# Editing a nanobody against the DNA translocase FtsK

The starting design was a 119-residue nanobody that lay with its framework face, CDR2 and CDR3 against DNA translocase FtsK from an uncultured Cohaesibacter species. All structures and outcomes described here are model predictions, not experimental results.

Target sequence, possibly a single domain: MASAELNSPAEDRQEDMFQPKEEQATPQCPPSDKVLKIAARAAITSERKASTSFVQRRLNIGYNRAASIIEDLEQEGFISPPNHVGKRQILQSENHPT

Starting nanobody: EVQLVESGGGVVQPGGSLRLSCAASGSVSRILAMAWYRQAPGKQRELVALILANGNTRSADSVKGRFTISRVNAKDTVYLQMNSLRPEDTALYYCYMLQKYDGIRQRYWGQGTLVTVSS

Backbone model:
């Protein structure tokens, strides 16, 4: 009997007592998910933190958007899947030295 | 439900080689990634190597150039070829799979296979 998807509550539910409000850039359209993903990559690399809550706070976006970005980065191989306690590693591409 | 069964662990001398296998069975659907993690005594599990659905791989820095992950397309089986083994590679090695089943991400772990590198 599988423990099924033992989702790490810490990763999916790492929120402080408050949620940052989504802020719309007033004179412009909100950043696209493509732009946000580029910013997330940079922030993750710079701060060496790869959690959904870090991305949420660093980019000032909602949890679900941050979670979606994290899933995309995982699927692209930029960050590892979460281990059994929810921690992720930042990964380097093996085949592109430059 | 999916079951992951590892095999190929054992005792080997430094500089030796081993090949680990992990077969997935049960309700396997769209595999997004398979990976090997390892856990040394008193430490948390760490990623060793990852293979994505498109065949691209990633490896931990400590094993780059020595370990190669691969997957056979006709089987739901992943392999880890471990060469130039060192005592610090001693650990319990776990197979990991991420799949999408009926639109839902599911993550599975195997039971582990022990690799001991000792003279």
């Amino acid at each position: 009997m599988a423990s099924a998807e033992l989702n790490s509550p810490a990763e999916d539910r790492q929120e402080d007592m408050f949620q940052p409000k989504e802020e719309q850039a007033t004179p412009q359209c909100p950043p696209s998910d493509k732009v946000l993903k580029i910013a997330a990559r940079a922030a993750i690399t710079s701060e060496r933190k790869a959690s959904t809550s870090f991305v949420q706070r660093r980019l000032n976006i909602g949890y679900n958007r941050a979670a979606s970005i994290i899933e995309d980065l995982e699927q692209e191989g930029f960050i590892s899947p979460p281990n059994h306690v929810g921690k992720r590693q930042i990964l380097q591409s093996e085949n592109h030295p430059t | 439900e999916v079951q992951l069964v590892e095999s190929g662990g054992g005792v080997v001398q430094p500089g030796g080689s081993l090949r680990l296998s992990c077969a997935a069975s049960g309700s396997v659907s769209r595999i997004l990634a398979m990976a090997w993690y390892r856990q040394a005594p008193g430490k948390q599990r760490e990623l060793v190597a990852l293979i994505l659905a498109n065949g691209n791989t990633r490896s931990a820095d400590s094993v780059k150039g020595r370990f190669t992950i691969s997957r056979v397309n006709a089987k739901d089986t992943v392999y880890l070829q471990m060469n130039s083994l060192r005592p610090e590679d001693t650990a319990l090695y776990y197979c990991y799979m991420l799949q999408k089943y009926d639109g839902i991400r599911q993550r599975y772990w195997g039971q582990g296979t022990l690799v001991t590198v000792s003279s």

Numbering is sequential along each chain and follows no antibody scheme. In the binder's framework, Tyr37 hydrogen-bonded to the backbone of target Pro81 and, with Trp109, rested against target Asn83. Binder Arg45 and Leu47 used their backbones to bond to target Asn83 and Gln89, respectively, while leaning on His84 and Leu91. CDR2 covered target Gly77 and Pro81, and CDR3 reached the acidic helix carrying target Glu71 and Glu74. This nanobody was the first working design.

## Trial 1: Arg58Lys

Arg58Lys ranked worse than the working design. In CDR2, Arg58 had hydrogen-bonded to the backbone of target Glu76 and Gly77 and lain against Gly77, Leu91 and Ser93. The lysine variant could not be placed reliably. Charge was conserved, so the loss probably reflected arginine's broad guanidinium group, which can span neighbouring carbonyls.

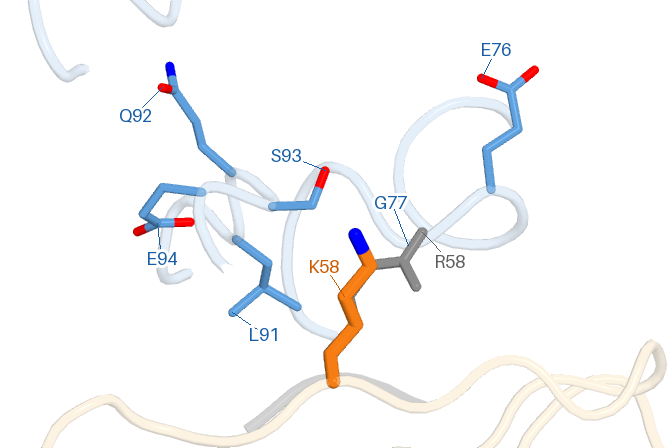
Arg58Lys, with the old side chain in gray, the new in orange, and target residues including Glu76, Gly77 and Leu91 in blue. In every panel, a dashed line is a polar contact in that particular model; the text follows the consensus of the predictions, so the two can differ.

## Trial 2: Thr57Asn

Thr57Asn produced a large predicted loss. This CDR2 threonine had only grazed target Glu94, yet asparagine left the binding mode uncertain. So slight a contact does not explain the result.

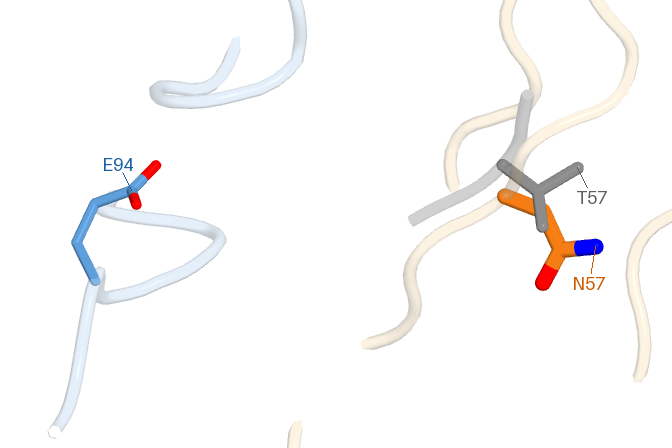
Thr57Asn beside target Glu94.

## Trial 3: Arg105Lys

Arg105Lys came out far behind in the prediction. From CDR3, Arg105 had lain along target Glu71, forming a salt bridge with its side chain and hydrogen bonds to its backbone and to target Gln75. No dependable complex emerged with lysine, whose shorter side chain and compact amine probably could not sustain this network.

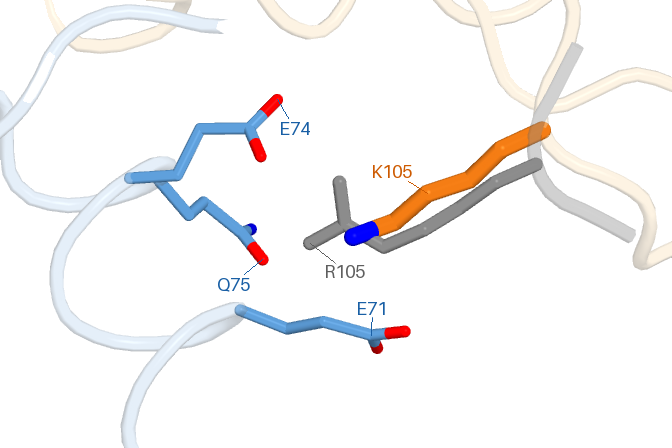
Arg105Lys with target Glu71, Glu74 and Gln75.

## Trial 4: Arg105His

Arg105His was predicted to impair binding severely. The arginine's links to target Glu71 and Gln75 gave way to an unresolved interface. Histidine is short and mostly neutral; together with the lysine result, this suggested a need for arginine's combination of reach, charge and hydrogen-bond donors.

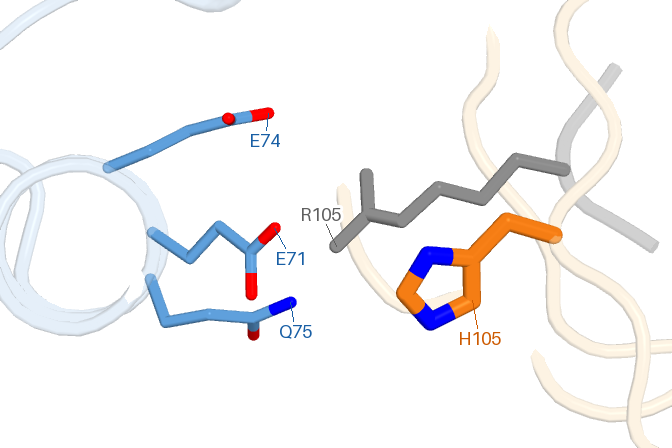
Arg105His with target Glu71, Glu74 and Gln75.

## Trial 5: Thr57Gly

With Thr57Gly, the nanobody ranked far worse. It had no settled position, and the marginal contact with target Glu94 again offered little explanation. Glycine and asparagine both lack threonine's β-branch, which may help keep the strand carrying binder Arg58 in shape.

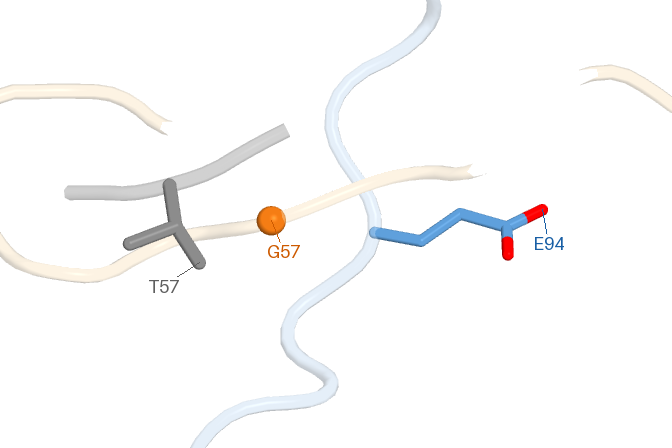
Thr57Gly beside target Glu94.

## Trial 6: Tyr96Val

Tyr96Val underperformed badly in silico. At the base of CDR3, Tyr96 had pressed against target Pro81, a commonly favorable pairing of aromatic and proline rings. Valine, which yielded no reliable placement, was probably too short to preserve it.

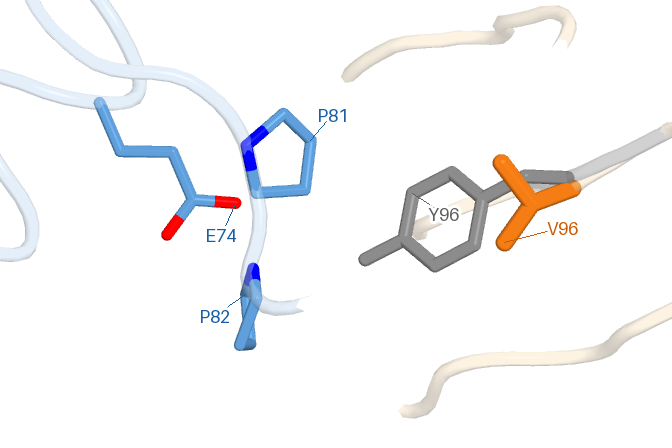
Tyr96Val laid onto the earlier design's pose, with target Glu74, Pro81 and Pro82.

## Trial 7: Gln106Glu

A large predicted loss followed Gln106Glu. Although this CDR3 glutamine had no persistent target contact, the variant's docking was uncertain, a result the contacts do not explain. An acid between binder Arg105 and Arg107 may have offset their attraction to the acidic helix.

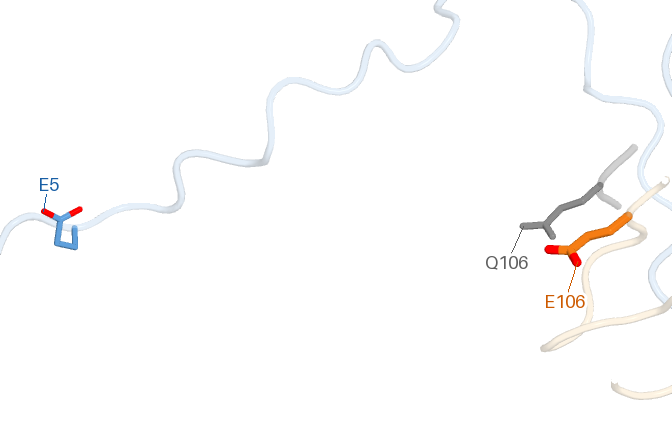
Gln106Glu with target Glu5.

## Trial 8: Gln106Asp

Gln106Asp ranked far worse than the working design. There was no lasting contact to lose, yet the complex was again poorly defined. Similar results from acids of different lengths pointed tentatively to negative charge as the cause.

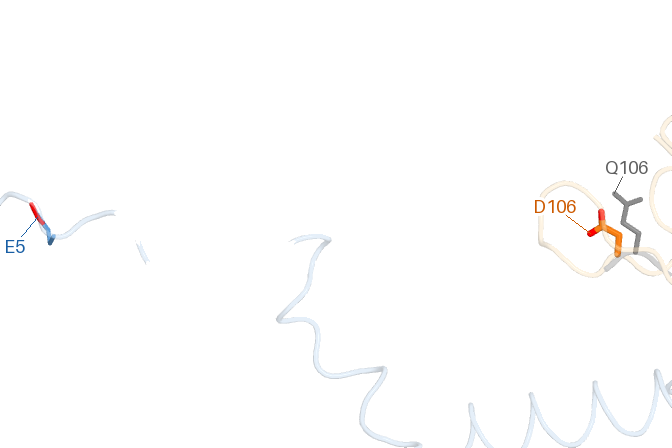
Gln106Asp with target Glu5.

## Trial 9: Tyr96Trp

Tyr96Trp fell far behind in the prediction. Tyrosine had fitted against target Pro81, whereas tryptophan gave no trustworthy arrangement. Since smaller valine also fared poorly, this site appeared to depend on size and shape, with aromatic character alone insufficient.

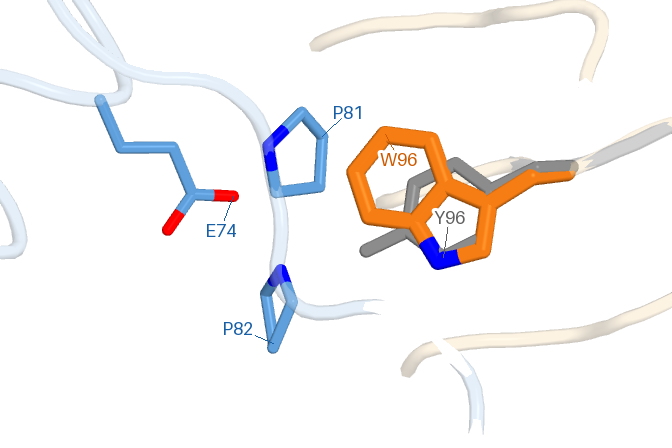
Tyr96Trp laid onto the earlier design's pose, with target Glu74, Pro81 and Pro82.

## Trial 10: Leu50Lys

Leu50Lys was predicted to impair binding greatly. Leu50, in CDR2, had made nonpolar contact with target Pro81, and the variant found no clear seat on the target. Burying a charged amine there would probably be costly.

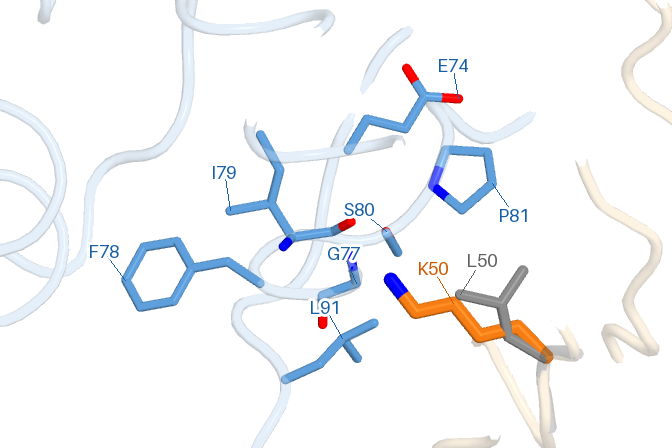
Leu50Lys laid onto the earlier design's pose, with target residues including Gly77, Pro81 and Leu91.

## Trial 11: Ala53Gln

Ala53Gln ranked better and entered the working design. Alanine at this CDR2 position had made no regular target contact, while glutamine just brushed target Gln75. A longer polar side chain may suit this edge of the interface, but so faint a contact does not fully explain the gain.

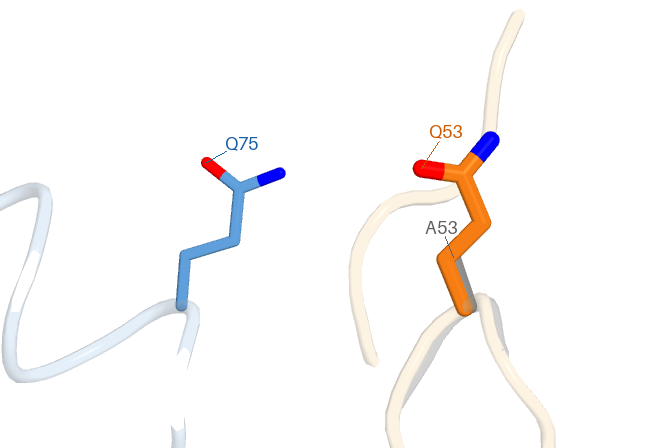
Ala53Gln beside target Gln75.

## Trial 12: Leu50Pro

Against the updated working design, Leu50Pro brought a large predicted loss. Leucine had rested on target Pro81; with proline, the nanobody's placement was doubtful. Like lysine, proline probably failed to replace that nonpolar fit, and it may also have distorted the strand by removing a backbone NH.

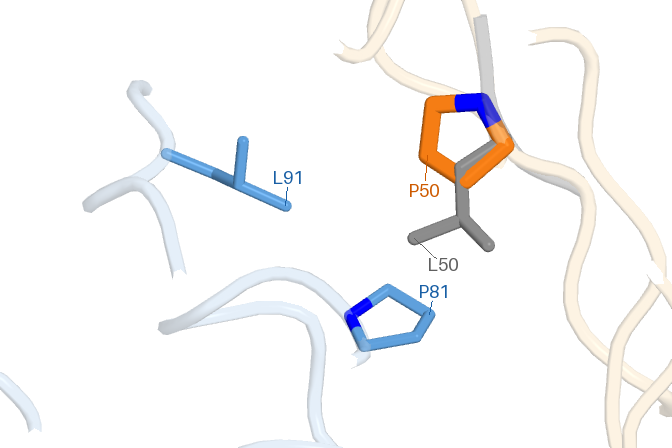
Leu50Pro laid onto the earlier design's pose, with target Pro81 and Leu91.

## Trial 13: Leu98Lys

Leu98Lys outperformed the working design in silico and was kept alongside Ala53Gln. The CDR3 leucine had scarcely reached target Glu74, whereas lysine formed salt bridges with Glu71 and Glu74 and a hydrogen bond to Gln75. The nanobody also shifted, bringing the backbone of binder Leu32 into a hydrogen bond with target Gln75 and binder Arg107 into a salt bridge with target Glu71. The gain probably came from matching the helix's negative charge, helped by these accompanying contacts.

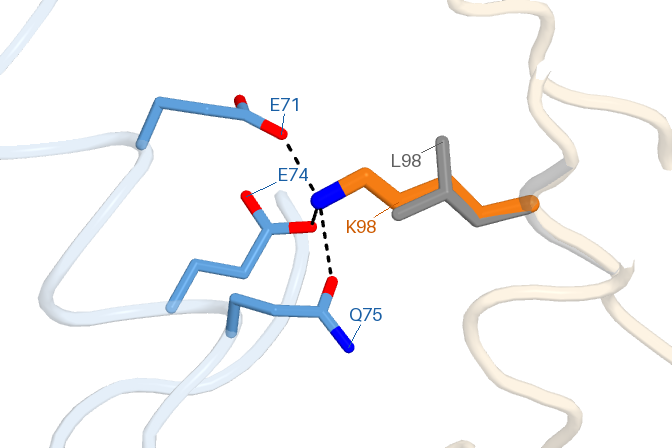
Leu98Lys with target Glu71, Glu74 and Gln75, the old binder laid onto the new pose.

## Trial 14: Ala33Leu

Ala33Leu came out ahead in the prediction and was carried forward. In CDR1, alanine had not consistently reached the target, but leucine settled against target Pro81. Binder Leu50 meanwhile exchanged its contact with Pro81 for one with target Leu91. The added bulk appeared to give fuller nonpolar coverage of the target loop.

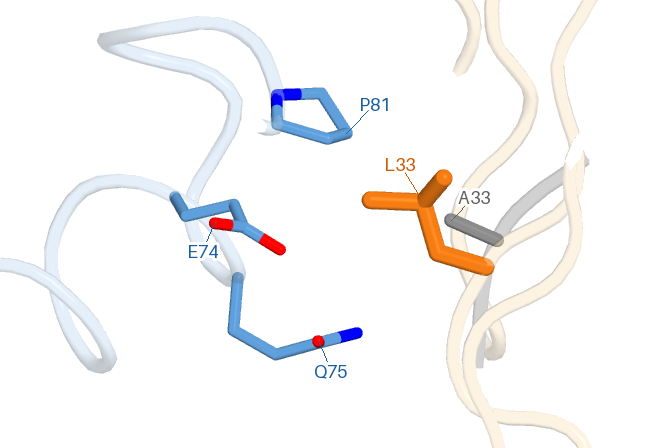
Ala33Leu with target Glu74, Gln75 and Pro81.

## Trial 15: Asn54Ser

Asn54Ser left the ranking essentially unchanged and was not adopted. Neither side chain engaged the target steadily, consistent with a CDR2 position that tolerates either small polar residue.

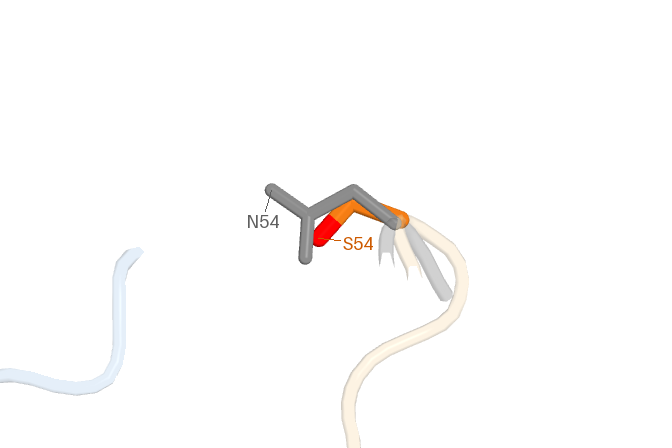
Asn54Ser, with no target residue near enough to draw.

## Trial 16: Lys98Glu

Lys98Glu gave a predicted loss, so lysine stayed. The salt bridges to target Glu71 and Glu74 and the bond to Gln75 disappeared, leaving a carboxylate close to Glu74. Binder Leu32 also lost its backbone bond to target Gln75, and a new contact between binder Leu33 and target Glu74 did not compensate. The reversal supported charge pairing as the reason for lysine's advantage.

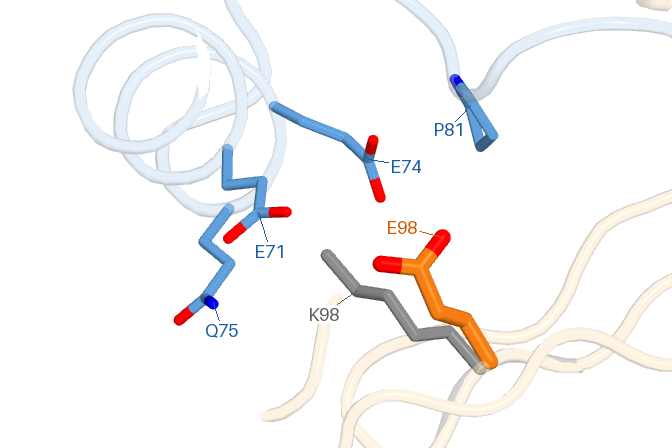
Lys98Glu with target Glu71, Glu74, Gln75 and Pro81.

## Trial 17: Leu32Ile

Leu32Ile ranked far worse and was discarded. The backbone of this CDR1 leucine had bonded to target Gln75, but isoleucine held no stable contact. Binder Lys98 lost its own bond to Gln75 while coming to lie against target Glu74. Isoleucine branches closer to the main chain and may have altered the loop geometry supporting these bonds.

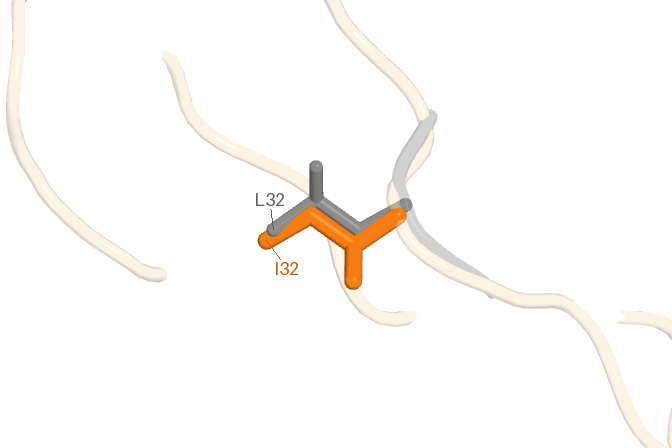
Leu32Ile, the old binder laid onto the new pose, with no target residue near enough to draw.

## The final design and the target's preferences

The best design overall carried Ala33Leu/Ala53Gln/Leu98Lys. It ranked far better than the start, and its interface was predicted with confidence.

Final sequence: EVQLVESGGGVVQPGGSLRLSCAASGSVSRILLMAWYRQAPGKQRELVALILQNGNTRSADSVKGRFTISRVNAKDTVYLQMNSLRPEDTALYYCYMKQKYDGIRQRYWGQGTLVTVSS

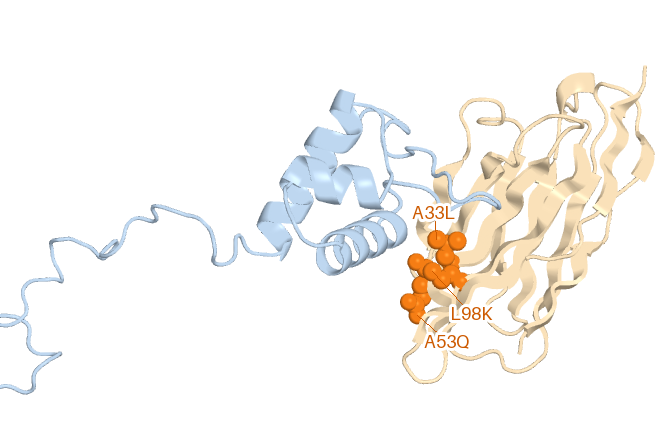
The final complex, with the target in pale blue, the binder in pale orange and the side chains changed by Ala33Leu/Ala53Gln/Leu98Lys as orange spheres.

The predictions favored a binder that meets target Glu71 and Glu74 with positive charge: Lys98, Arg107 and specifically arginine at 105. Target Gln75 was served by hydrogen bonds from binder Lys98 and the backbone of Leu32, with glutamine preferred over alanine at nearby position 53. Arginine at 58 suited the backbone of target Glu76 and Gly77.

Along the target loop, they favored closely fitted nonpolar surfaces, with binder Leu33 and Tyr96 on Pro81 and binder Leu50 on Leu91. Framework Tyr37, Arg45, Leu47 and Trp109 also held this loop, although they, like Arg107, were never edited.

The predictions argued against acids at binder positions 98 and 106, lysine as a substitute for Arg58 or Arg105, histidine at 105, lysine or proline at 50, and valine or tryptophan at 96. They also favored keeping Leu32 and Thr57, where modest edits brought large losses despite little side-chain contact with the target.